Substitutions in a minibinder against a phage tail fiber assembly protein

The binder covered a surface of the phage tail fiber assembly protein from Obesumbacterium proteus made up of exposed strand residues, acidic loops and a neighboring helix. It was an 88-residue minibinder that used mainly two helices and a loop to do so. Nothing was tested at the bench, so all structures and binding effects here are model predictions.

Target sequence: MEFFNITDARYTDTLKTAVGCMVSLGRADAELVPFTACMDDIEDYGRIFYQDLIAGKYGEIQSYIEPTLTSGEAESIKSNKLSEATIIISTLQDAIDLEMATDEEPAQLKAWKTYRVLLSRADTSHAPNIDWPPIPA

Starting binder: GRVVEYLKRLLWRRVEINLRRQYRPGQIRSVELRPAGRGRSVLEVVVSVEEGVSDERIEEIRRIAEAMIRAYGLENEVEAVVVKRRRR

Predicted structure:
Amino acid sequence: MEFFNITDARYTDTLKTAVGCMVSLGRADAELVPFTACMDDIEDYGRIFYQDLIAGKYGEIQSYIEPTLTSGEAESIKSNKLSEATIIISTLQDAIDLEMATDEEPAQLKAWKTYRVLLSRADTSHAPNIDWPPIPA
Amino acid sequence: GRVVEYLKRLLWRRVEINLRRQYRPGQIRSVELRPAGRGRSVLEVVVSVEEGVSDERIEEIRRIAEAMIRAYGLENEVEAVVVKRRRR
């Protein structure tokens, strides 16, 4: 894979683990597409490109701009967290119901139920400033 | 053959990485590669997005995925990109 016409390079996070840019892939006359080069990219060419970007081969990389989380996005995140918690609670409840629970699992069930209650009450209308409850240990 | 199957795996994983890194958590639900229809050998990339994702963003996601298919030289193996909202 070859990279051409690299522009608009910007970090994707404060820890600088990846760089997003616009590039032409494979041929210099290919259309520009967004590409994310990750430090731990799944492909060798992606990891190499990340290192070249960090080394300054293609110019300066702009600082991360934190995107503003919308209320719609926040509601989707909350829905996913609730679904995940429900699966965990159901499994713990099954273990108790089947008399297969470890000594720790009743307390874990209580912690996850508490988390789910707090999560259900999280106010997403004030995105991006949302107080998510901490995930149980 | 085997080369085509390898490229198909790279395509959908690369599309997923780019879309998830391009957009915030809570926008991209899944990225899948599947037959374009029953009994067809050509494939489609299916991107499932969350309910709150705008029509403008859906079109942008589709264009990015289509451009990546062209960049990997897979236009003949992948017929379409389908972007749809999460059911429910």

Each variant was made from the reference, meaning the best design so far, and compared with it. All substitutions were in the binder.

Arg86, on the binder's third strand, only grazed target Asn80. Consider R86L, which was predicted to leave binding about the same. Leu86 had no lasting contact, and binder Glu51 came up against target Asn80, near the like charge of target Glu84. The arginine had probably contributed little, and the starting design remained the reference.

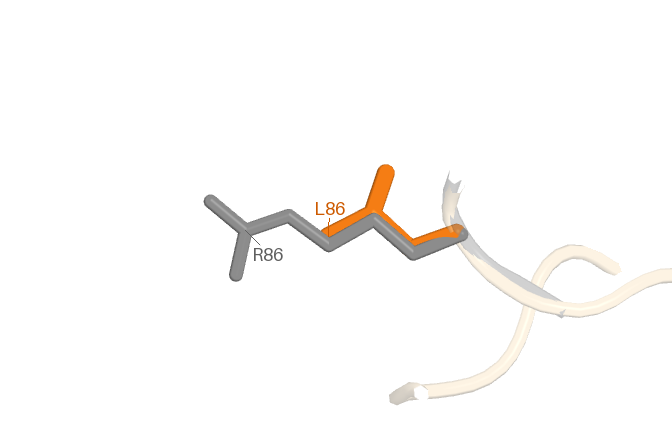
R86L, with no target residue near enough to draw; close-ups show old side chains in gray, new ones in orange and target residues in blue. The close-ups each come from a single predicted structure, whose polar contacts are dashed; the text goes by what most predictions agree on, which may be fewer bonds.

Tyr72, on the second helix, rested against target Met1. With Y72F in place, the modelled binder appeared to match the reference. The phenylalanine just brushed target Met1 and Tyr45, suggesting that the hydroxyl was dispensable.

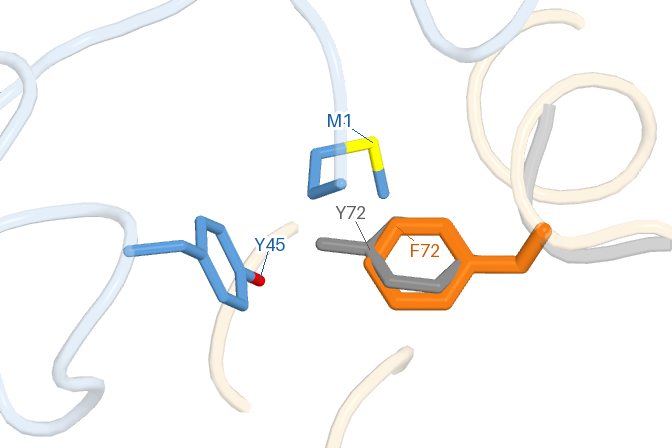
Y72F beside target Met1 and Tyr45.

One variant combined R21Y and R24K. Arg21, on the first helix, lay against target Ala18 and Thr36. Arg24, in the following loop, lay along target Pro67, Thr68 and Leu69, hydrogen-bonding to the Pro67 backbone and forming a salt bridge with Glu73. After both substitutions, the complex was predicted to form about as readily. Tyr21 met target Thr12 and Thr36, while Lys24 held no stable contact. Either the Arg24 contacts mattered less than they seemed to, or the tyrosine compensated.

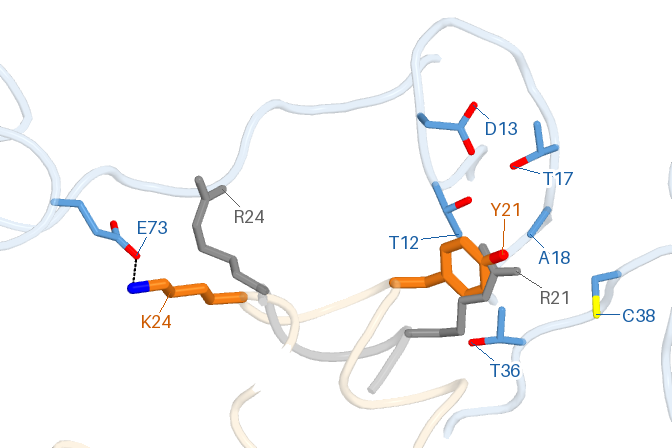
R21Y and R24K with target Thr12, Asp13, Thr17, Ala18, Thr36, Cys38 and Glu73.

Tyr6, early in the first helix, skimmed target Glu43. Carrying Y6H, the binder was computed to perform on a par with the reference. Histidine made the same faint contact, so ring size seemed unimportant here.

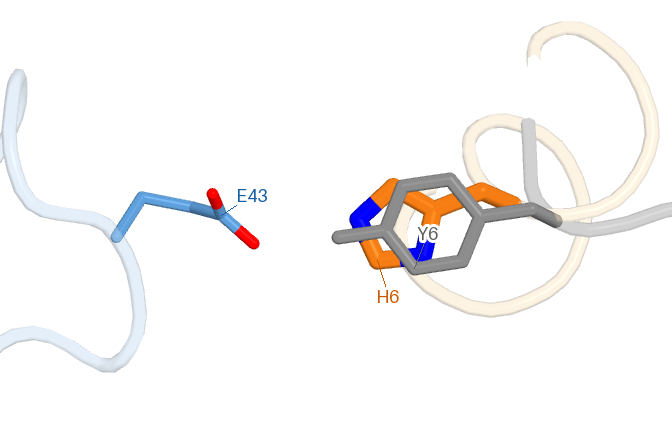
Y6H near target Glu43.

Ile64, on the second helix, sat against target Pro34. Take I64V, which made little predicted difference to binding. Valine kept the proline contact, but the binder shifted. Its Arg21 reached target Cys38 and Asp40 and its Gln22 reached target Phe35, while its Arg13, Arg14 and Asn18 lost some of their hold. These gains and losses may have cancelled.

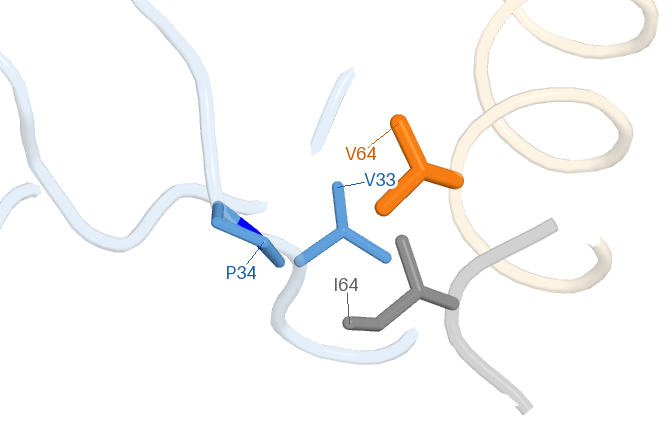
I64V beside target Val33 and Pro34.

R21Y was then tried alone, replacing the arginine that lay on target Ala18 and Thr36. The binder again looked level with the reference in the model. The ring spread across target Thr12, Ala18, Thr36 and Cys38 without evident benefit. This made it less likely that tyrosine had masked a cost of R24K.

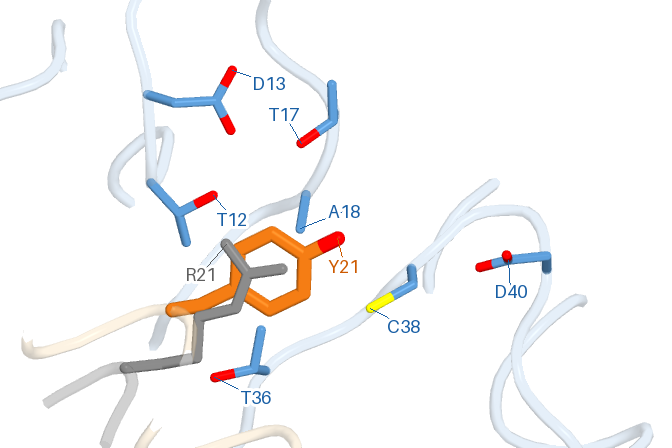
R21Y with target Thr12, Asp13, Thr17, Ala18, Thr36, Cys38 and Asp40.

Arg14, on the first helix, leaned on target Phe35 and formed a salt bridge with target Asp41. Upon R14H, the modelled complex formed about as readily. Histidine hydrogen-bonded to Asp41, although binder Asn18 lost its bond to the target Pro34 backbone. A polar partner for the aspartate was apparently enough.

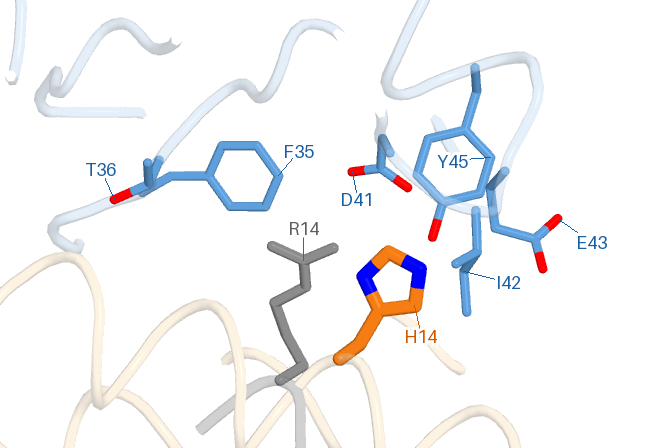
R14H with target Phe35, Thr36, Asp41, Ile42, Glu43 and Tyr45.

Next door, Arg13 rested on target Ile42. With R13K in place, the binder matched the reference in predicted binding. Lysine kept the charge but made no persistent contact, implying that this touch on the isoleucine was worth little.

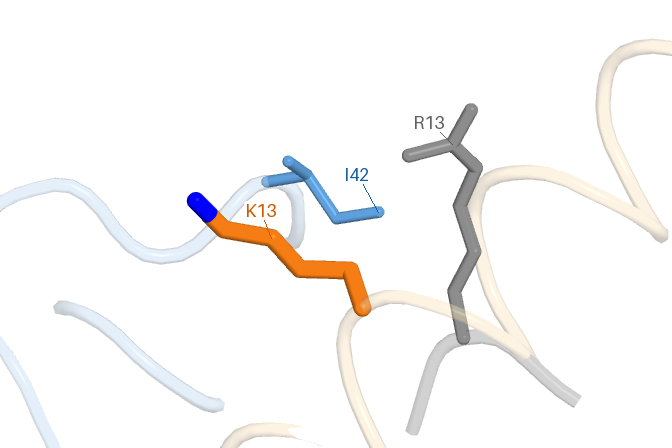
R13K near target Ile42.

R21M replaced the arginine over target Ala18 and Thr36 with a flexible, uncharged side chain. It too was predicted to leave binding largely alone. Methionine lay against target Thr12 and Thr36. Arginine, tyrosine and methionine all reached Thr36, so length may have counted for more than charge in this setting.

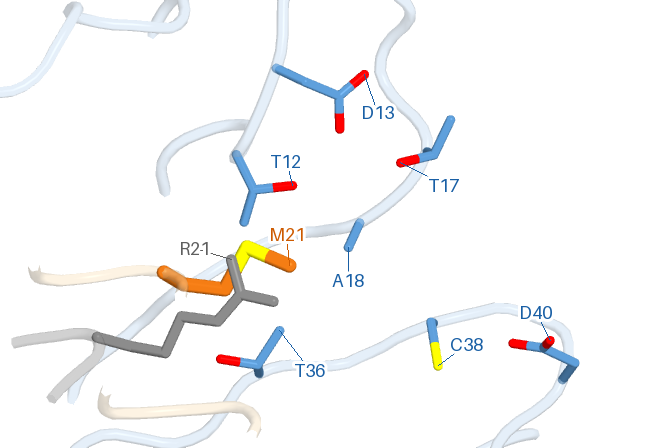
R21M with target Thr12, Asp13, Thr17, Ala18, Thr36, Cys38 and Asp40.

Glu51, in a binder loop, had no consistent partner on the target. With E51D, computed binding appeared equal to that of the reference. Aspartate found no partner either, and presumably just kept the same charge away from the interface.

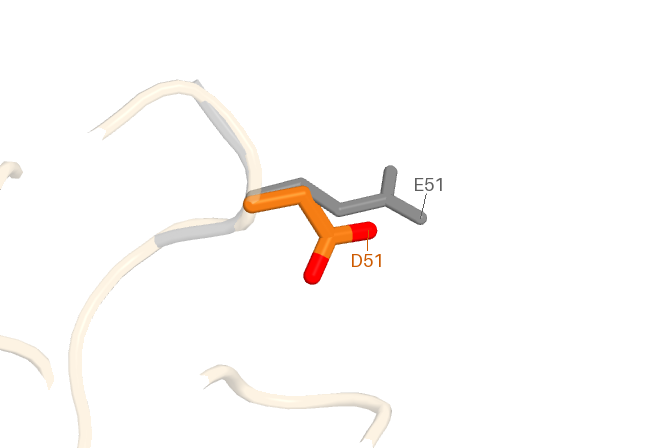
E51D, with no target residue within drawing range.

Leu10, on the first helix, pressed against target Glu43. Following L10V, the complex was expected to form about as readily. The shorter valine scarcely reached Glu43, while binder Arg24 stopped resting on target Pro67 and binder Gln27 lost a hydrogen bond to target Glu73. Those contacts seemed expendable.

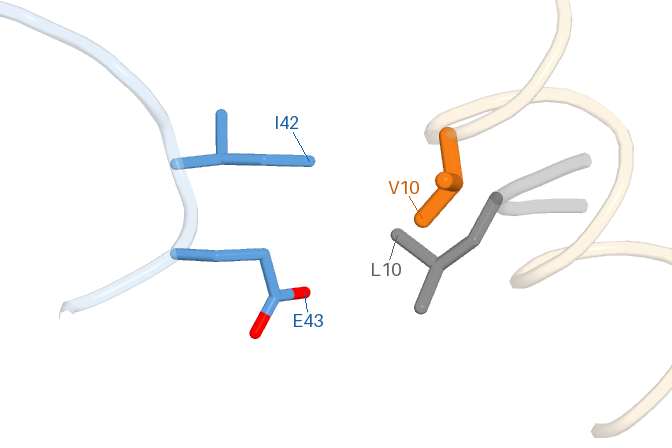
L10V beside target Ile42 and Glu43.

R86Q revisited the strand arginine that grazed target Asn80. The binder's predicted performance equalled that of the reference, still the starting design. Glutamine, like leucine, stayed clear of the target, which suggested that this position was peripheral.

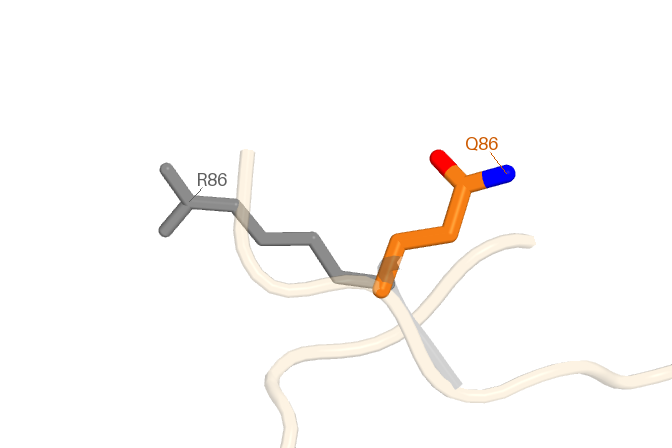
R86Q, with no target residue close enough to show.

Gln22, on the first helix, contacted target Pro34, and Ala67, on the second, contacted target Glu31 and Val33. Consider Q22K together with A67L, a pair predicted to improve binding. This variant became the reference. Lys22 only brushed target Pro67, Leu67 lay against target Glu31, and binder Met68 settled on target Val33, while binder Ala71 left target Leu25. Leucine may have filled the space beside the strand better, or lysine may have suited the acidic surface, but neither was tested alone.

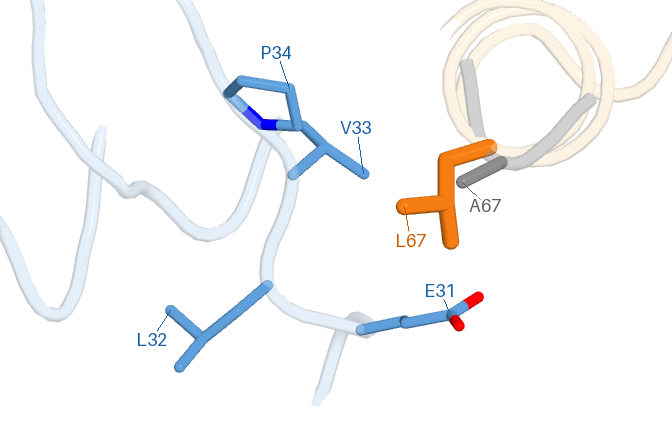
A67L with target Glu31, Leu32, Val33 and Pro34.

Lys8, on the first helix, had no regular contact with the target. With K8L added, the binder appeared to outbind the reference in the model, and replaced it. Leu8 did not engage the target either, but contacts moved along the helix. Binder Leu10 gained target Ile42, binder Asn18 closed onto target Pro34, and binder Arg14 traded a hydrogen bond to the target Thr36 backbone for one to Tyr45. Binder Ile17 and Arg21 slipped off target Ile42 and Ala18, respectively. The effect was probably indirect, perhaps through a steadier helix.

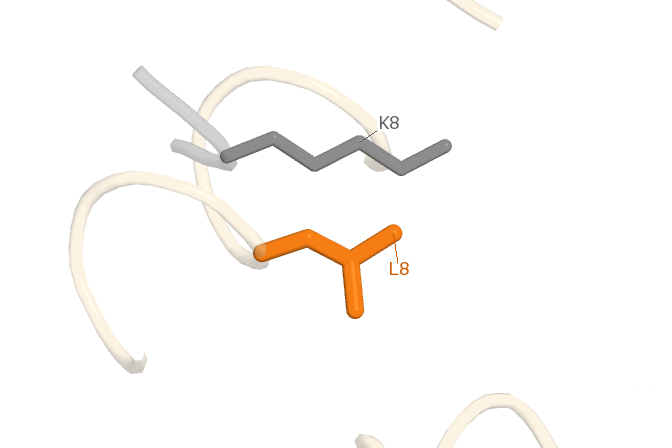
K8L, with no target residue near enough to draw.

Tyr23, in the loop after the first helix, made glancing contact with target Pro67. Upon Y23L, the complex was predicted to form far less readily, and the substitution was dropped. Leucine touched Pro67 just as lightly, but binder Arg21 moved onto target Gly20, losing the hydrogen bonds to target Thr12 and Thr17 and the salt bridge with Asp13 that it had by then acquired. The tyrosine may have braced this end of the helix. Since Arg21 had been replaceable earlier, its lost bonds may not be the whole explanation.

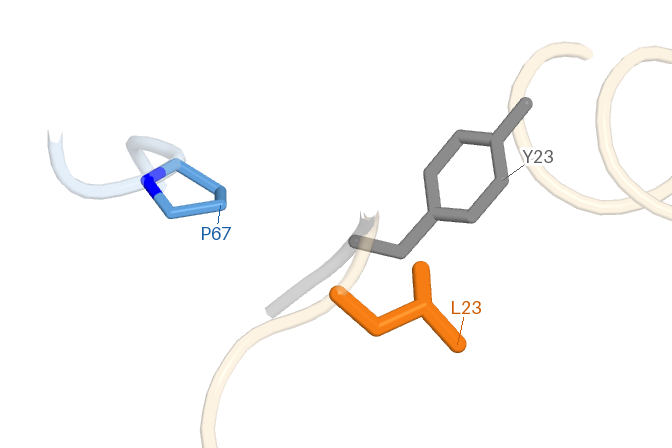
Y23L beside target Pro67.

Ser41, on the binder's second strand, made no sustained contact with the target. With S41A in place, the binder outperformed the reference in predicted binding, and the substitution was kept. Alanine also stayed off the target, and binder Leu10 lost its contact with target Ile42. The contacts did not explain the gain.

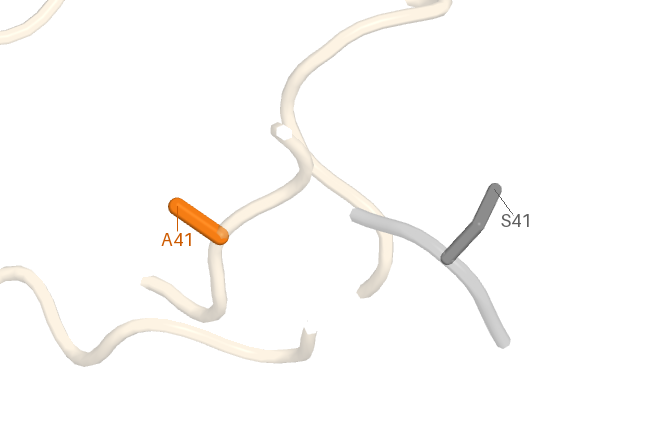
S41A, with no target residue close enough to show.

The best design overall carried K8L, Q22K, S41A and A67L, and was predicted to bind far better than the starting design.

Final binder: GRVVEYLLRLLWRRVEINLRRKYRPGQIRSVELRPAGRGRAVLEVVVSVEEGVSDERIEEIRRIAELMIRAYGLENEVEAVVVKRRRR

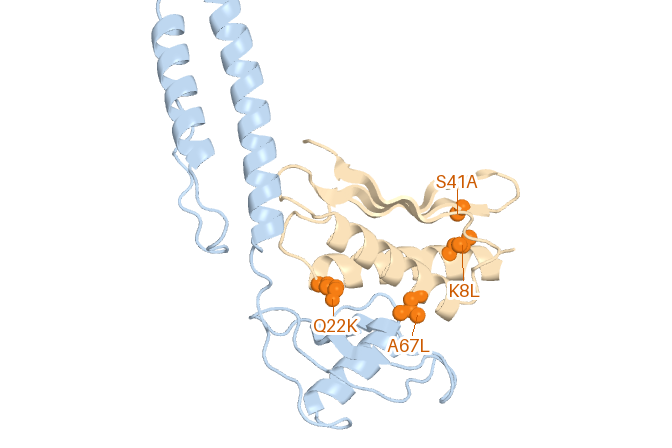
The final complex, with the target in pale blue, the binder in pale orange and the substituted side chains as orange spheres.

Overall, the predictions favored a helix laid along target Pro34 to Thr36. In the final model, binder Asn18 hydrogen-bonded to that backbone, with Ile17 against target Thr36. Binder Arg14 covered target Phe35 and bonded to Asp41 and Tyr45, though histidine had served earlier. Binder position 21 suited a long side chain, with arginine also reaching target Thr12, Asp13 and Thr17. Binder Tyr6, Leu10 and Arg13 covered target Ile42 and Glu43, and each tolerated a smaller replacement.

On the second helix, the favored design placed nonpolar surface from Leu67, Ala71 and Tyr72 over target Val33 and Leu25, while its Arg70 and Arg57 paired with target Glu31 and Glu73. The predictions also favored leucine at binder position 8 and alanine at 41, both off the interface, and lysine at 22 alongside Leu67. The substitution they argued against was leucine for binder Tyr23, whose light contact with the target understated its apparent importance.